A lone aspartate supplied the only acidic side chain at the binding site on ClpS, the ATP-dependent Clp protease adapter protein from Nitrospirota. It shared a helical surface with methionines, valines, a leucine, a lysine, an arginine and neighboring histidines, and the binder designed against this surface was a nanobody of 112 residues. All structures and binding effects described here were computed, and none was measured.

Target sequence: MTPLLLPDTRIESREDSQIEQIPLYKIIFLNDDVTTMDFVVKILILVFKREKMTAVRLMLDVHHNGSAVVDVMPLEQAEFRQQQTHSMARKAGYPLRCIIEPA

Starting nanobody: EVQLVESGGGLVQAGGSLRLSCVASGINIGNYIDAWYRQPPGNERDWVATIFEDITLYADSVKGRFTVSRDNAKNTLYLQMNSLEPEDTATYYCWDYRHKIWGQGTLVTVSS

Predicted starting complex, target first:
Amino acid sequence: MTPLLLPDTRIESREDSQIEQIPLYKIIFLNDDVTTMDFVVKILILVFKREKMTAVRLMLDVHHNGSAVVDVMPLEQAEFRQQQTHSMARKAGYPLRCIIEPA
Amino acid sequence: EVQLVESGGGLVQAGGSLRLSCVASGINIGNYIDAWYRQPPGNERDWVATIFEDITLYADSVKGRFTVSRDNAKNTLYLQMNSLEPEDTATYYCWDYRHKIWGQGTLVTVSS
Repeated sequence: MTPLLLPDTRIESREDSQIEQIPLYKIIFLNDDVTTMDFVVKILILVFKREKMTAVRLMLDVHHNGSAVVDVMPLEQAEFRQQQTHSMARKAGYPLRCIIEPA
Repeated sequence: EVQLVESGGGLVQAGGSLRLSCVASGINIGNYIDAWYRQPPGNERDWVATIFEDITLYADSVKGRFTVSRDNAKNTLYLQMNSLEPEDTATYYCWDYRHKIWGQGTLVTVSS
């Protein structure tokens, strides 16, 4: 099936080489007494695309310090990943929480 | 009875080596997470090393000098400690994250 070409719509734009930087937000995992450590590692790998060694280190940081910053990203991405984390945790029966703060 | 029993501690001169063992009974330590912690005299228990599957991680203070390993056939967690310093003096504990149990501890004293 040949793709249908859409009309070329030209949008005038200014040269914005000094465009404001997109604000970044920290995603912070909070420790709790119920969520298993292997579940935290799983989330860090699957949702946050962390390499395994980094995921284990971040999980230990959460465990040892009560919380840890696990990633930094624009707000909309952070909110999506937070929702995904909470949804997966609740389906597994865990109270795992993560919060979002300006970087 | 379910327990972890550490051994191999003792008095050693600075620069020396010790190998600690933690033997599990009543449970199998497997391909989950096991760790060594230590409690210096009068201080809180500090993390030393963790083994998770094929990943090993170390506290900065021991990196390059300590090696954690596991022998599943012997149901034993090991800590090889080289280039010991007086700051390594502590009671060393093993911890199994799956079963959430501590061992009794083994005392390591490093003399200057």

Residues were numbered sequentially along each chain, without an antibody numbering scheme. In the starting model, the nanobody's CDR1 placed Y32 against target D38 and I33 against target M37. CDR2 lay along the target's stretch from K52 to L60 and also reached V41, while Y97 of CDR3 met target M37 and H63. From the framework, Y37 hydrogen-bonded to target H64, and W47 rested on target R57, L60 and H64. Mutations always refer to the nanobody, and each mutant was built on, and compared with, the running best.

The mutant Y32F/Y97A was predicted to destabilize the complex. Y32 had hydrogen-bonded to both the side chain and the backbone of target D38, and Y97 had lain against target M37 and H63. The mutant could not be placed with confidence. Loss of the hydroxyl at 32, of the ring at 97, or of both may have been responsible.

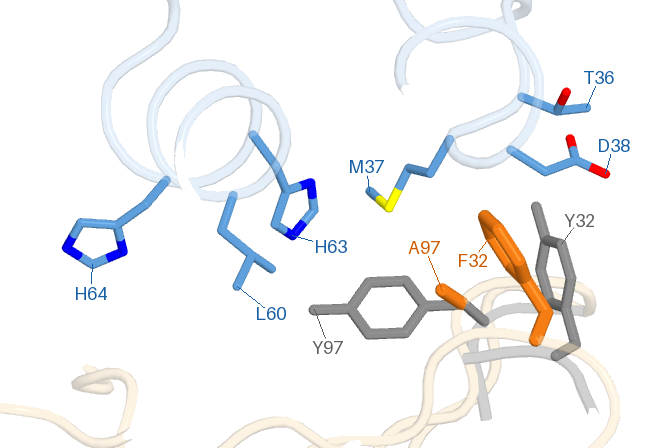
Y32F/Y97A near target M37, D38, H63 and H64, with old side chains in gray, new ones in orange and target residues in blue. Here and below, any dashes link polar atoms that lie close in one sampled model; the description keeps to bonds found in a majority of the models.

E53Y was predicted to be neutral. The CDR2 glutamate had formed a salt bridge with target K52, whereas the tyrosine hydrogen-bonded to target D38, and the nanobody's neighboring D54 also lost its bridge to the lysine. The new bond may have roughly offset the lost charge pairing. The starting design remained the running best.

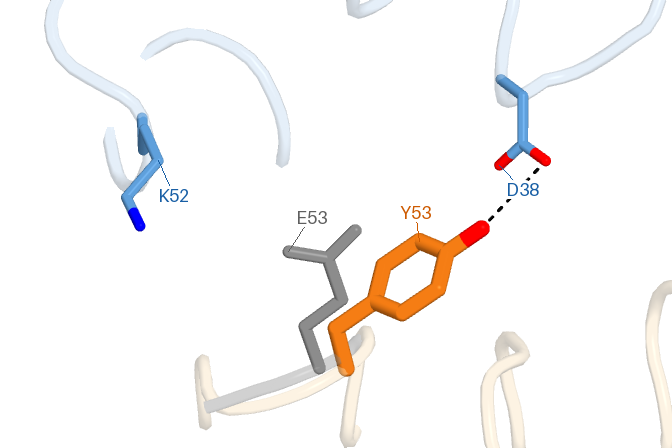
E53Y with target D38 and K52.

Y32A/E53D was expected to be a weaker binder. Alanine removed the side chain that had bonded to target D38, while aspartate shortened the acid that had reached target K52. No reliable pose emerged, and this mutant alone could not separate the two effects.

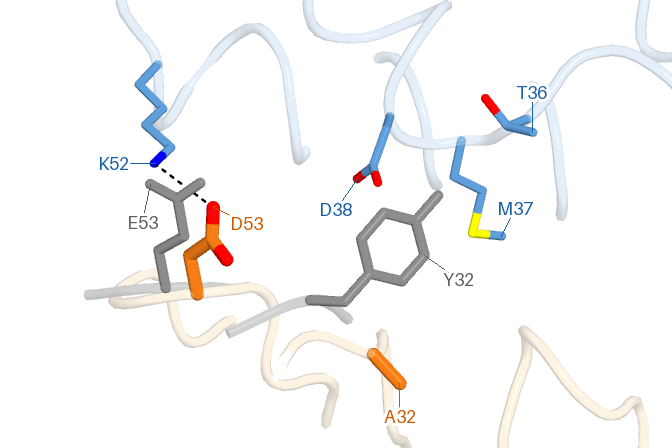
Y32A/E53D beside target M37, D38 and K52.

F52Y was predicted to stabilize the complex. The CDR2 phenylalanine had sat against target V41 and V56. Tyrosine kept those contacts, extended them to target K52 and M59, and hydrogen-bonded to target D38. An aromatic ring with a polar tip appeared well suited to a hydrophobic patch bordered by a carboxylate. Although framework Y37 no longer packed against target H64, this mutant became the running best.

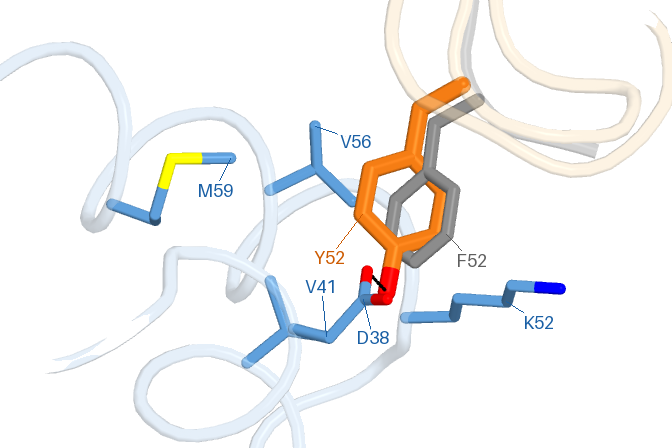
F52Y among target D38, V41, K52, V56 and M59.

Y52H, in turn, was predicted to be strongly deleterious, and its binding mode was uncertain. Histidine is shorter and more polar than tyrosine, so it probably could not both cover target V41, V56 and M59 and reach target D38.

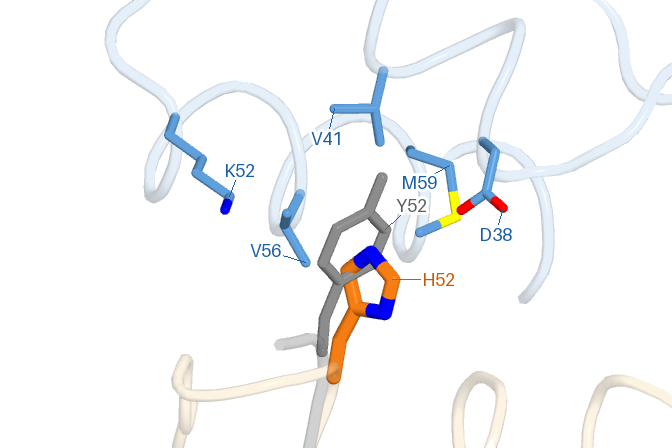
Y52H with target D38, V41, K52, V56 and M59.

Y32F/Y52R was expected to be a much weaker binder and gave no dependable pose. In the running best, Y32 only grazed target D38, which cast more suspicion on the loss of Y52, without proving its role. Arginine could in principle pair with that aspartate, but it would also bring a positive charge to the valines and close to target K52.

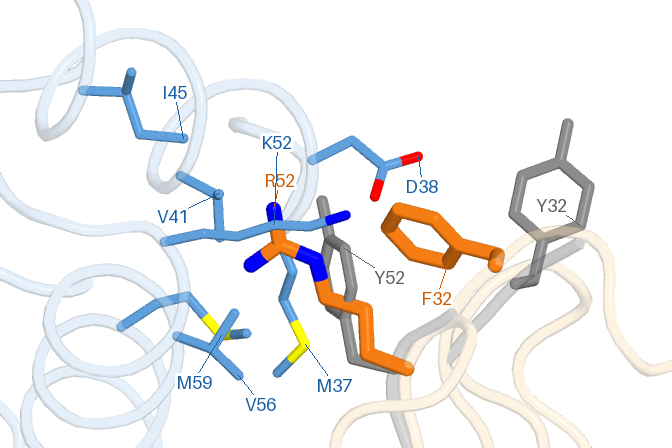
Y32F/Y52R laid onto the earlier design's pose, near target D38, V41, K52, V56 and M59.

With L57Y, the complex was predicted to be greatly destabilized. The CDR2 leucine had nestled against target M53, V56 and R57. No trustworthy arrangement was found for the tyrosine, whose longer, rigid side chain may not have fitted a space that suited a branched aliphatic one.

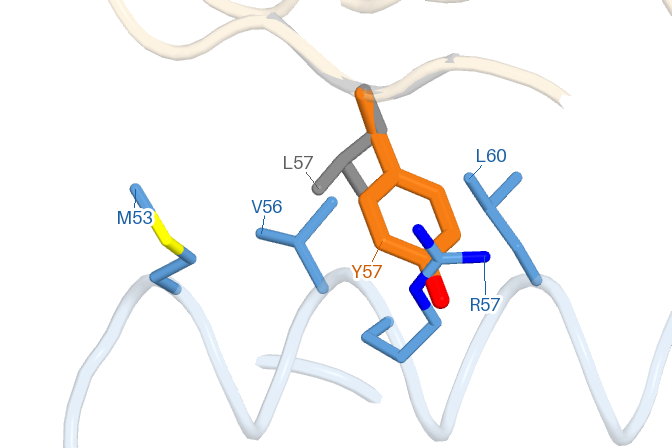
L57Y superposed on the earlier design's pose, with target M53, V56, R57 and L60.

T50S/Y97V was predicted to be highly deleterious. T50 in CDR2 had touched target L60, and Y97 had covered target M37 and H63. Serine lacks the methyl group of threonine, and valine has far less reach than tyrosine. Either could have thinned the nonpolar contact, but the unresolved pose did not show how.

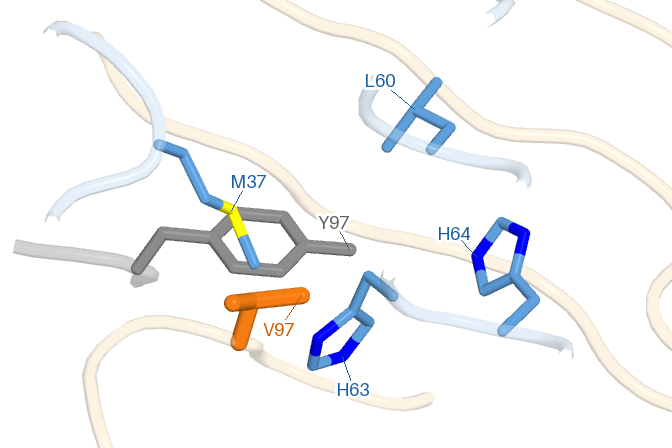
Y97V near target M37, L60, H63 and H64.

E53D on its own was expected to leave binding essentially unchanged. Aspartate formed the same salt bridge with target K52 as glutamate had, suggesting that the flexible lysine could accommodate either length of acid. The running best kept E53.

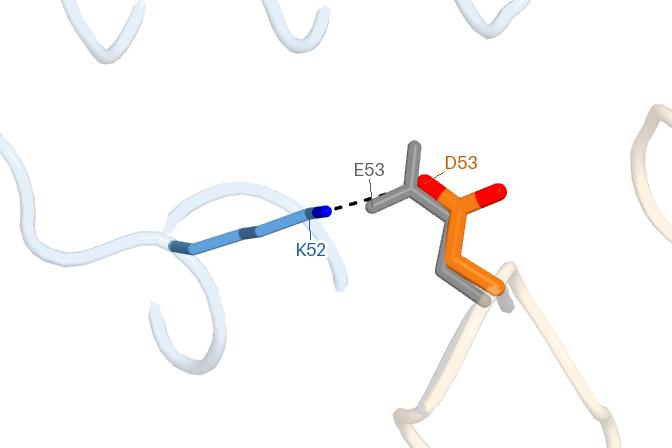
E53D with target K52.

I55G was predicted to destabilize the complex severely. The CDR2 isoleucine had lain against target K52 and M53, and the mutant had no well-defined position on the target. Glycine offers no side chain for such packing and may also have loosened the loop.

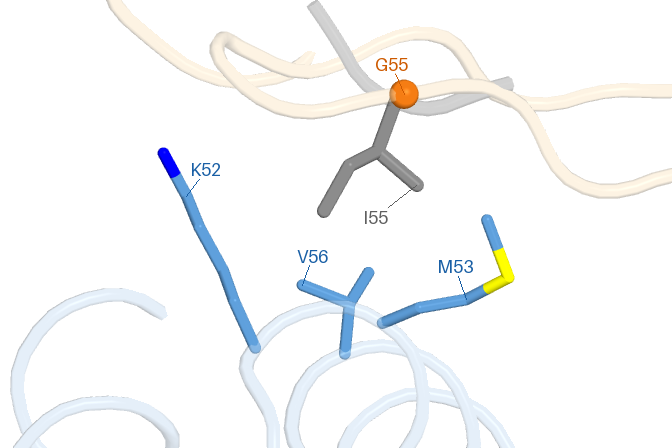
I55G laid onto the earlier design's pose, beside target K52, M53 and V56.

A weaker binder was expected from I33S/T50I. Serine replaced the hydrophobic group that had met target M37, while isoleucine added bulk where threonine had met target L60. Lost packing and crowding were both plausible, and without a reliable model neither mutation could be singled out.

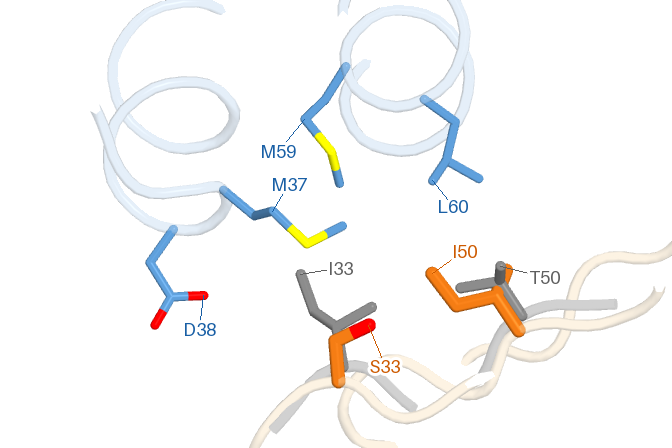
I33S/T50I with target M37, D38, M59 and L60.

Y52D/Y97V was predicted to be strongly deleterious and could not be positioned with confidence. It removed the ring that had covered target V41, V56 and M59 together with the ring on target M37 and H63. It also put a negative charge where a hydroxyl had bonded to target D38. Any of these changes could have contributed.

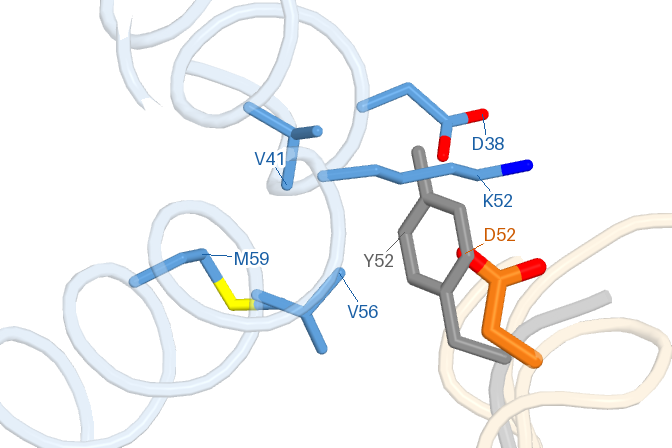
Y52D superposed on the earlier design's pose, among target D38, V41, K52, V56 and M59.

I55A was predicted to destabilize the complex, though less severely than glycine had. Its pose was likewise uncertain. The order of isoleucine, alanine and glycine suggested that a methyl group recovered part of what was lost, but that packing against target K52 and M53 called for a larger hydrophobic side chain.

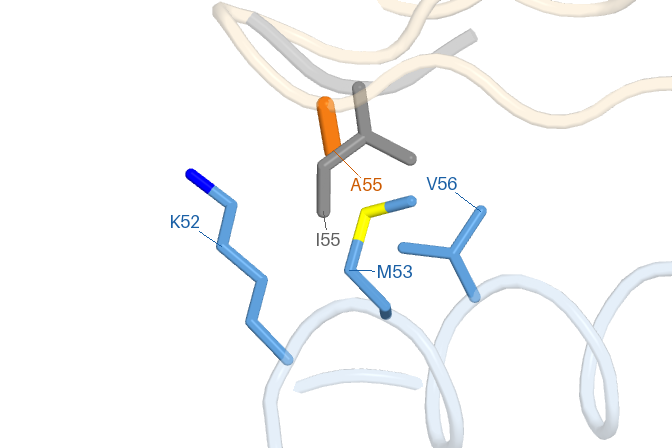
I55A with target K52, M53 and V56.

Y32A alone was predicted to be beneficial. By this stage Y32 made only marginal contact with target D38, and the alanine made no persistent contact with the target. Elsewhere, I55 gained packing against target V56 and W47 lost it against target L60, a trade that did not clearly explain the gain. The same mutation had been part of a predicted loss in Y32A/E53D, before Y52 was present, so Y52 may have made Y32 dispensable by taking over the bond to the aspartate. The running best now carried Y32A/F52Y.

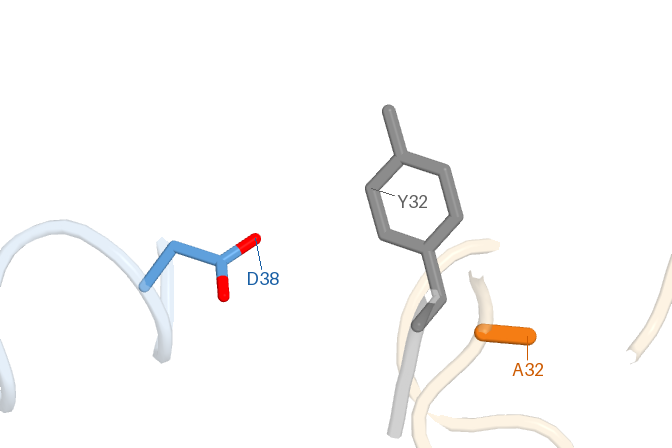
Y32A with target D38.

I33R was expected to be a far weaker binder. Isoleucine had made a nonpolar contact with target M37, and no credible pose was obtained with arginine. A long, charged side chain was presumably a poor partner for the methionine, even with target D38 nearby.

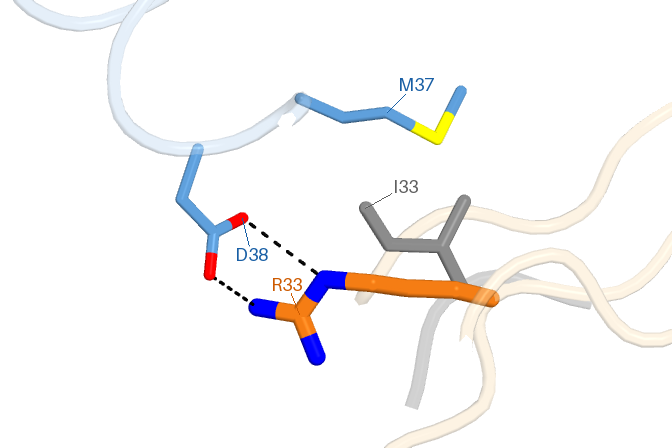
I33R beside target M37 and D38.

N31T/D34L was predicted to stabilize the complex and became the running best. Neither CDR1 position touched the target consistently before or after mutation, so direct contacts did not account for the result. An effect on the shape of the loop was possible, but could not be assigned to either mutation.

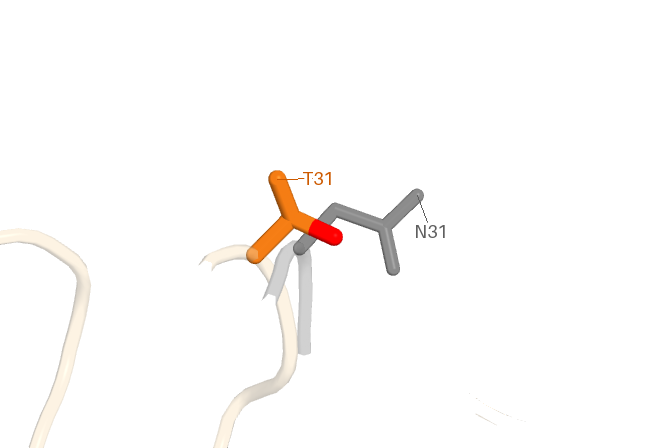
N31T, with no target residue close enough to be drawn.

The best design overall was therefore N31T/Y32A/D34L/F52Y, which was expected to be a much stronger binder than the starting nanobody.

Final nanobody: EVQLVESGGGLVQAGGSLRLSCVASGINIGTAILAWYRQPPGNERDWVATIYEDITLYADSVKGRFTVSRDNAKNTLYLQMNSLEPEDTATYYCWDYRHKIWGQGTLVTVSS

Its interface was modelled with confidence. Target D38 accepted a hydrogen bond from Y52 and formed a salt bridge with R98 of CDR3, although the like charge of E53 also lay close by. E53 and D54 both paired with target K52, while Y37 and Y97 hydrogen-bonded to target H64.

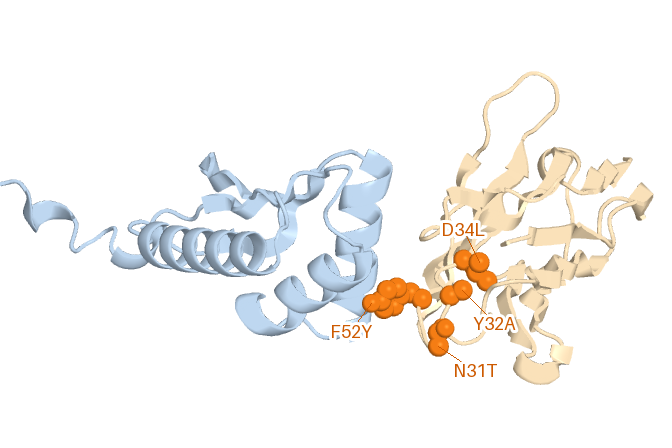
The whole final complex, with the target in pale blue, the nanobody in pale orange and the side chains that differ from the start as orange spheres.

Taken together, the predictions favored a binder that covered the target's hydrophobic helical surface and met its charged residues at the edges. The clearest preference was for tyrosine at nanobody position 52, with its ring on target V41, V56 and M59 and its hydroxyl on D38. Sizable aliphatic side chains were favored at 33, against target M37, at 55, against target K52, M53 and V56, and at 57, against target V56, R57 and L60. Either acid served at 53, opposite target K52, and tyrosine there had been neutral in the starting design. T50 on target L60 and Y97 on target M37 and H63 seemed worth keeping, although they were only ever changed in combination. With Y52 in place, alanine was preferred to tyrosine at 32, and T31 and L34 were favored as a pair. The predictions argued against histidine at 52, and less directly against charged residues there, as well as against arginine at 33, a small side chain at 55 and tyrosine at 57.